Researcher: The target is 3-hydroxyacyl-ACP dehydratase from unclassified Flavobacteriales, possibly one domain of it: MLINDFFTISDVNNEEGTIEAKIQLNASHQIFEGHFPENPITPGVVQIQIVKEIIESVLERTCLLKEMGRCKFMAILNPNENKEINIVLKHSIEDDILKISAQGSSIDKSVTFFKFNAKYA

The starting nanobody, numbered sequentially, is: QVQLVESGGGLVQSGDSLRLSCTASGRTLYAYAMGWYRQAPGKRRELVADIRITGRTNYADSVKGRFTISRDNTKDTVYLQMNSLKPEDTAVYYCNAHYPPSGEEYWGKGTQVTVSS

Here is the predicted structure of the unmutated complex.
């Protein structure tokens, strides 16, 4: 579990099918052992896991990833350069399937780190 | 070790206000739902109020309009502002933190609130 270990939620809301979160990243986390000290790279699978854990915390349920679509990692997420990031999740439920459109960006929104769609059971 | 420490309880008169505080220590509980339960002598422990990580709140019908729950994540603290207190509000008030996806849960030791008529 990455929440409260690799990242913390500093602000979050869930209004009209949209979760908006600010998260703080732990640049000193053991997942970066072996990286160059100034250029830690957050793996794409970690970014996907962060989104899942935000969903679980906010919607107060467990989630099992069933399908991933349109997944793009558009910039390197270096926690030394961006200690805090924005995450926006558009969510809906259809036939007991949770559908998510996810985007992560810098606080000033000048950089987009990832976008993907996913379905969870 | 995670500890929840309540404060702000005491003896007050009917119609008075009190503010309870509960501070978490040992780790950050930002993703946890936090709240207050109370137990009067001879009664079941009941939910008073809780607040979710989004700021969404729930209240027992008996306290709606009189009690307000809030949280300050920078201090790992949840507050219960209790206005217009009644003798029926006399109870031990317990702080609770729980993580809904897993059911992981912590309780404080409780703080006594006594409201005299």
């Amino acid at each position: 579990m990455l929440i409260n270990d690799f990242f913390t939620i500093s602000d979050v809301n869930n209004e009209e099918g949209t979760i908006e979160a600010k998260i703080q990243l732990n640049a000193s986390h053991q997942i970066f052992e072996g990286h160059f000290p100034e250029n830690p790279i957050t793996p794409g699978v970690v970014q996907i896991q962060i989104v899942k854990e935000i969903i679980e915390s906010v919607l107060e349920r467990t989630c099992l990833l069933k399908e991933m679509g349109r997944c793009k990692f558009m910039a390197i997420l270096n926690p030394n350069e961006n200690k805090e990031i924005n995450i926006v999740l558009k969510h809906s439920i259809e036939d007991d399937i949770l559908k998510i459109s996810a985007q992560g960006s810098s606080i000033d929104k000048s950089v987009t780190f990832f976008k993907f769609n996913a379905k969870y059971a | 070790q995670v500890q929840l420490v309540e404060s702000g309880g005491g003896l007050v008169q009917s119609g008075d206000s009190l503010r309870l505080s509960c501070t978490a220590s040992g780790r950050t509980l930002y993703a946890y739902a936090m709240g207050w339960y109370r137990q009067a002598p001879g009664k079941r422990r009941e939910l008073v109020a809780d607040i979710r990580i989004t700021g969404r709140t729930n209240y027992a019908d008996s306290v709606k309009g009189r009690f307000t729950i809030s949280r300050d994540n920078t201090k790992d603290t949840v507050y219960l502002q209790m206005n217009s207190l009644k003798p029926e509000d006399t109870a031990v008030y317990y702080c609770n933190a729980h993580y809904p996806p897993s059911g992981e849960e912590y309780w404080g030791k409780g703080t006594q609130v006594t409201v005299s008529s």

Modeller: All structures and binding effects here are computational predictions, not experimental measurements.

Researcher: Should A33V+S102R be avoided?

Modeller: No, it boosts predicted binding and becomes the parent. Neither position had a steady contact. Now V33 in CDR1 grazes target E60, R102 in CDR3 packs against target M1, and binder I53 reaches target I9. This step cannot separate the two substitutions' contributions.

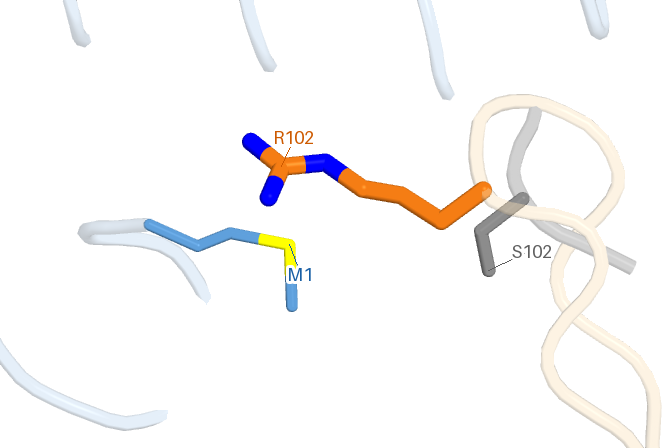
S102R near target M1, with the old side chain gray, the new one orange and target residues blue. Throughout, dashed lines are the polar contacts of just the one model drawn; some don't hold up in repeat predictions, and the text doesn't count them.

Researcher: Does L29F+R102L gain or lose affinity against that parent?

Modeller: It loses predicted affinity, so the parent stays. CDR1 position 29 only brushes target N4 with either side chain, and L102 lies against target M1 as arginine did. These contacts don't explain the loss.

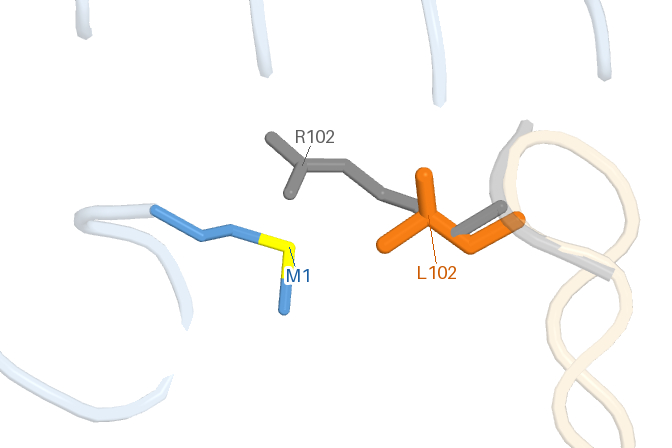
R102L beside target M1.

Researcher: Is A31I worse at binding than the parent?

Modeller: No, it's predicted to be better, and it is carried forward. Both residues at this CDR1 position meet I3 in a target loop, but isoleucine offers more hydrophobic surface, which probably suits that neighbour. Binder Y30 gains hydrogen bonds to target N4 and the I9 backbone, while the binder's T28 and I53 lose their links to target N4 and I9, respectively.

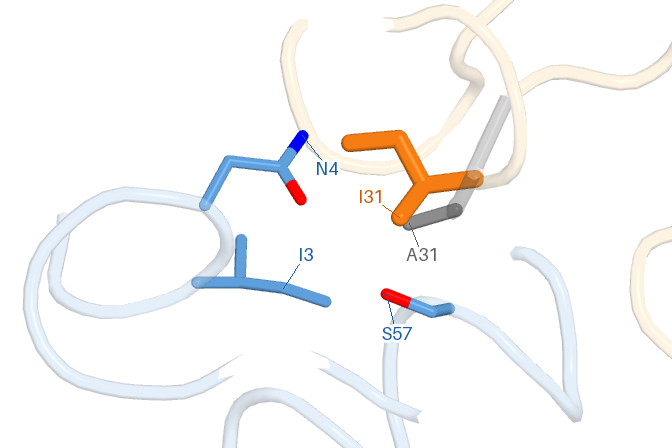
A31I with target I3, N4 and S57.

Researcher: T54D would impair recognition of the target. True?

Modeller: True, predicted recognition is badly impaired, and we keep threonine. In CDR2 it rests on V12 and N13 of a target strand, whereas aspartate sits against N13 and N14. Losing the valine contact and placing a charge there may be costly, even though binder R56 gains a salt bridge to target E60.

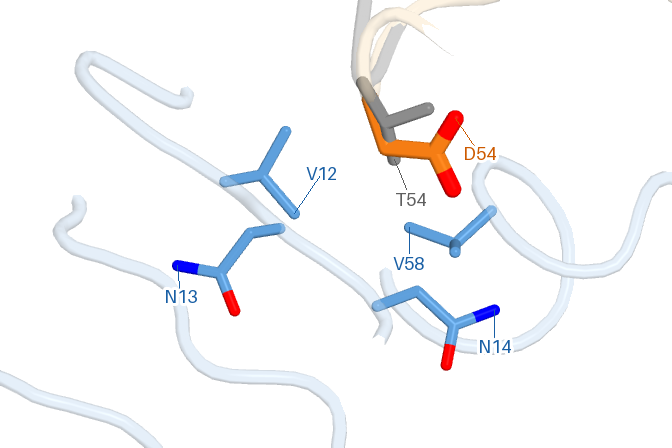
T54D with target V12, N13, N14 and V58.

Researcher: What does Y99W do to the interaction?

Modeller: It loosens the modelled interaction and is dropped. Y99 in CDR3 packs against target M1 and S57 and hydrogen-bonds to that helical serine. Tryptophan adds contact with target I3 but loses the bond, and binder P101 leaves target R61. The tyrosine hydroxyl seems more useful than a larger ring.

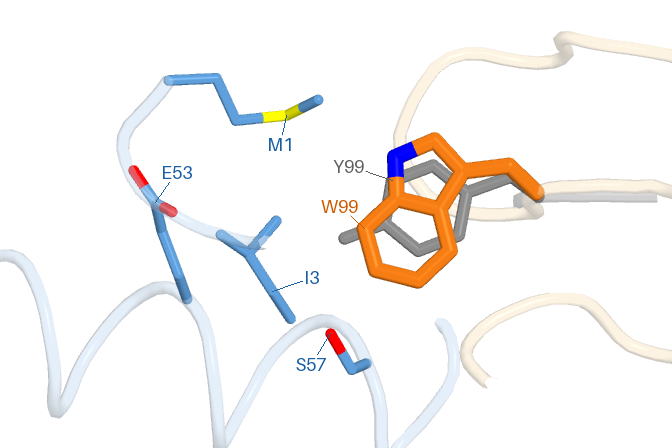
Y99W with target M1, I3, E53 and S57.

Researcher: Should T54L be avoided?

Modeller: Yes, predicted binding drops, so the parent stands. Leucine keeps target V12 and N13 and adds N14, but binder Y30 trades its bonds to target N4 and I9 for one to the V12 backbone. With aspartate also doing poorly, this site may prefer threonine's compact, uncharged shape.

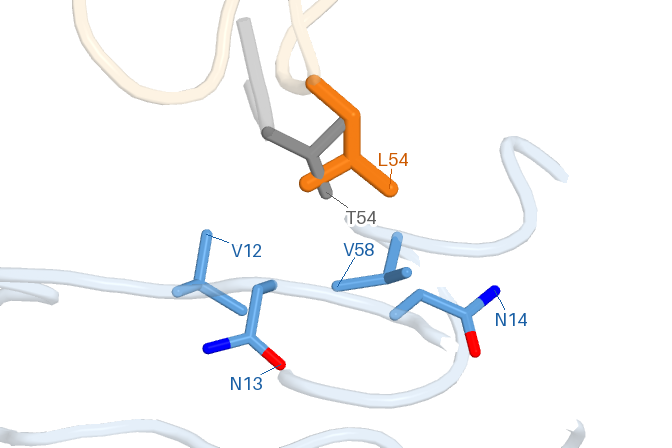
T54L with target V12, N13, N14 and V58.

Researcher: Does R52M+P100Y gain or lose affinity?

Modeller: It loses a great deal of predicted affinity and is set aside. In the parent, R52 in CDR2 and P100 in CDR3 both press against target E60, the arginine forming a salt bridge. Methionine cannot supply that charge, but the variant has no reliable placement, so its contacts are unknown and either substitution could be responsible.

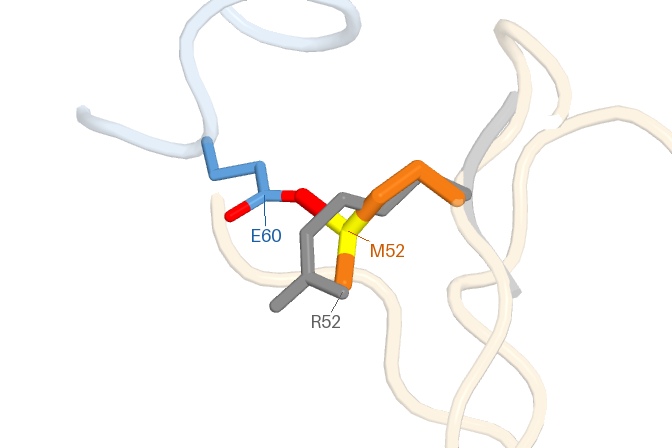
R52M near target E60.

Researcher: Is Y30S worse at binding than the parent?

Modeller: No, it's better in the prediction and becomes the new parent. Tyrosine lay across target N4, T8 and I9, bonding to N4 and the I9 backbone. Serine keeps the backbone bond and adds one to target T8. Binder T28 regains its backbone bond to target N4, and binder I31 now touches N4 too, though T54 leaves target V12. A small polar residue may let CDR1 settle more closely against the strand.

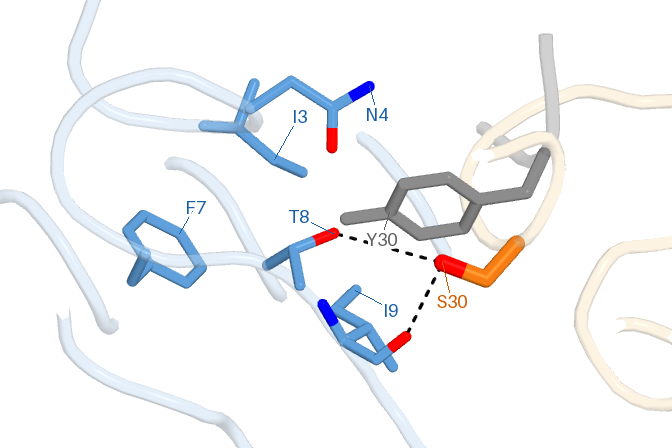
Y30S with target I3, N4, F7, T8 and I9.

Researcher: I31A would impair recognition. True?

Modeller: True, modelled recognition is impaired, so isoleucine stays. Alanine keeps target I3 but loses N4, and binder S30 loses both hydrogen bonds, although binder T28 picks up packing against target N4. Isoleucine's bulk probably helps position its neighbour as well.

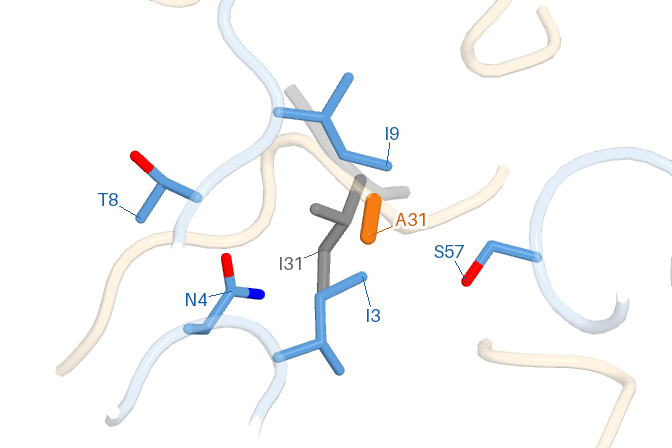
I31A with target I3, N4, T8, I9 and S57.

Researcher: What does S30I+Y32S do to the interaction?

Modeller: It greatly loosens the predicted interaction, and neither substitution is kept. The binder shifts: I30 meets target M1 and I3 instead of bonding to T8 and I9, while position 32 goes from skimming target N4 to bonding with the S57 backbone. Binder I31 loses both its target partners. CDR1 appears to slip out of register, but neither substitution can be singled out.

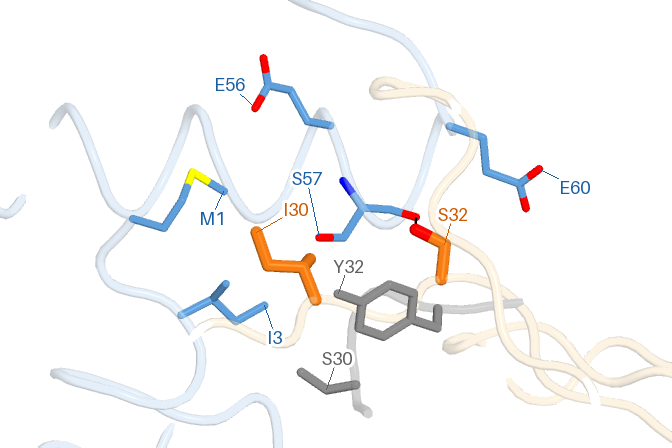
S30I+Y32S, with the old binder laid onto the new pose, near target M1, I3, E56, S57 and E60.

Researcher: Should I31R be avoided?

Modeller: Yes, predicted binding falls sharply, and the parent remains. Isoleucine nestles against target I3 and N4, whereas the arginine variant cannot be placed with confidence. A long, charged side chain plausibly fits poorly where a branched hydrophobic one does best.

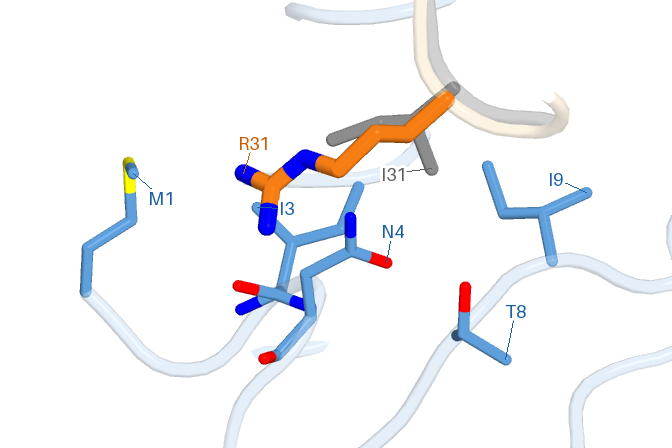
I31R laid onto the parent's pose, with target M1, I3, N4, T8 and I9.

Researcher: Does R52Y gain or lose affinity?

Modeller: It loses much of its computed affinity, so arginine stays. Tyrosine still lies against target E60 but cannot form the salt bridge, and binder S30 loses its bond to target T8. Binder R56 pairs with E60 instead, without rescuing the result. This suggests that the positive charge matters specifically at position 52.

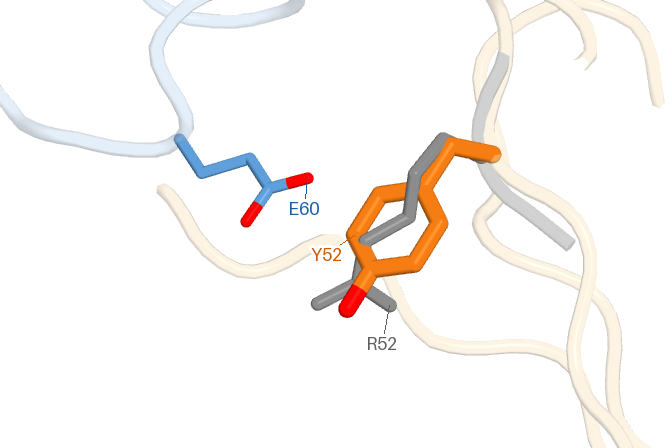
R52Y beside target E60.

Researcher: Is R102Y worse at binding than the parent?

Modeller: No, they're predicted to be comparable, and the parent is retained. R102 now touches target M1 and forms a salt bridge with target E56, but sits near the like charge of target K52. Tyrosine packs against target M1, E56 and T62 and hydrogen-bonds to E56. Losing both an attraction and a repulsion may roughly balance out.

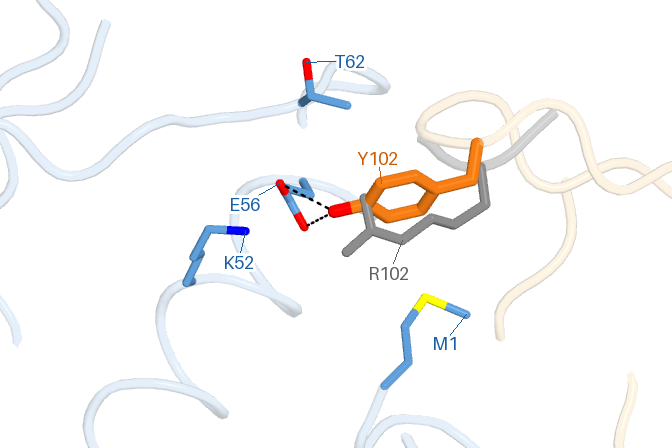
R102Y with target M1, K52, E56 and T62.

Researcher: R102S would impair recognition. True?

Modeller: Not true; predicted recognition stays steady, and the parent is unchanged. Serine makes no lasting target contact, so arginine's interactions apparently add little overall. That hints that A33V mattered in the first step, though it is never tested alone and the parent has since changed.

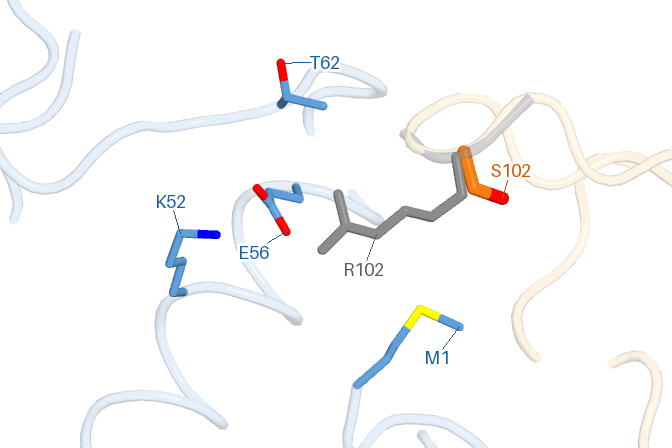
R102S with target M1, K52, E56 and T62.

Researcher: What does T54R+P101S do to the interaction?

Modeller: It severely loosens the modelled interaction and is discarded. The parent's T54 rests on target N13, and its P101 in CDR3 on target E56 and R61. The variant gives no trustworthy pose. Arginine may be too large at 54, or serine may relax a loop that proline stiffens; the pair cannot distinguish these.

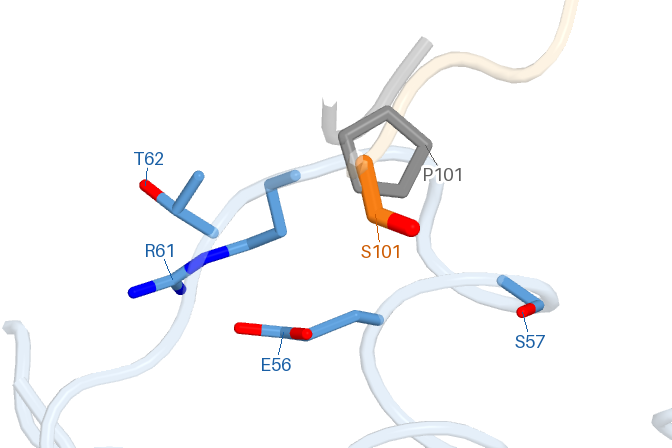
P101S laid onto the parent's pose, with target E56, S57, R61 and T62.

Researcher: Should I53L be avoided?

Modeller: Yes, predicted binding drops, so isoleucine remains. Both residues at this CDR2 position pack against target V12, S57 and V58, between strand and helix. With leucine, binder T54 regains target V12, but binder T28 and S30 lose their hydrogen bonds to the target. The different branching may tilt CDR1 away.

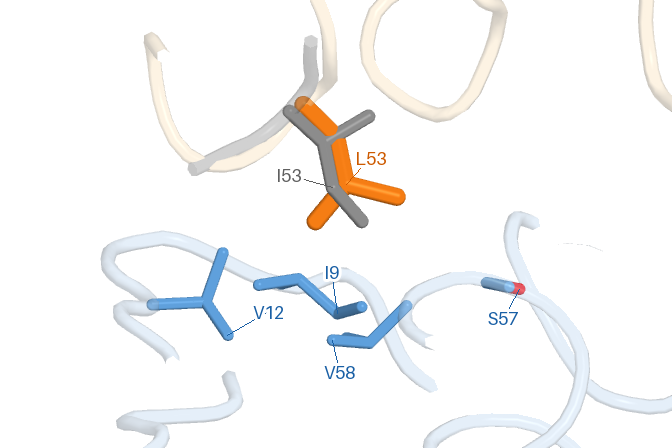
I53L with target I9, V12, S57 and V58.

Researcher: Which design is best overall?

Modeller: The one carrying Y30S+A31I+A33V+S102R, which has a confident modelled interface and is predicted to bind far better than the start: QVQLVESGGGLVQSGDSLRLSCTASGRTLSIYVMGWYRQAPGKRRELVADIRITGRTNYADSVKGRFTISRDNTKDTVYLQMNSLKPEDTAVYYCNAHYPPRGEEYWGKGTQVTVSS

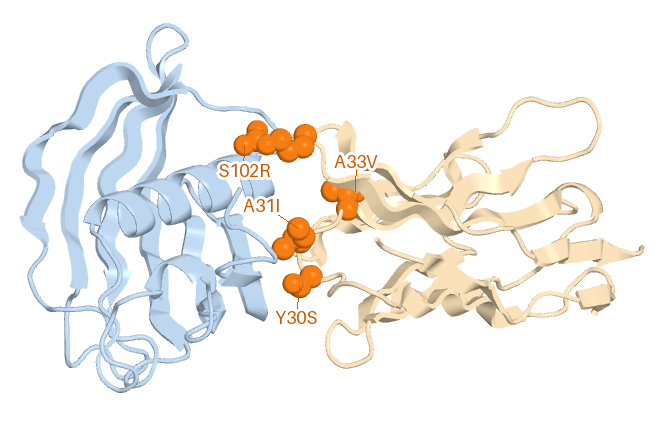
The final complex, target pale blue and binder pale orange, with side chains that differ from the start as orange spheres.

Researcher: What does this target want from a binder?

Modeller: In CDR1, the predictions favor a small polar serine at 30, bonding to target T8 and the I9 backbone, beside a hydrophobic isoleucine at 31 against target I3 and N4. In CDR2, they favor arginine at 52 to pair with target E60, isoleucine at 53 against target V12, S57 and V58, and compact threonine at 54 on target N13. In CDR3, they favor tyrosine at 99, bonding to target S57. The prolines at 100 and 101 contact the target but are never changed alone, while 102 accepts arginine, tyrosine or serine.

The predictions argue against alanine or arginine at 31, losing the charge at 52, leucine at 53, aspartate or leucine at 54, and tryptophan at 99. Extra contacts are not enough when they cost the hydrogen bonds that appear to hold the binder in place.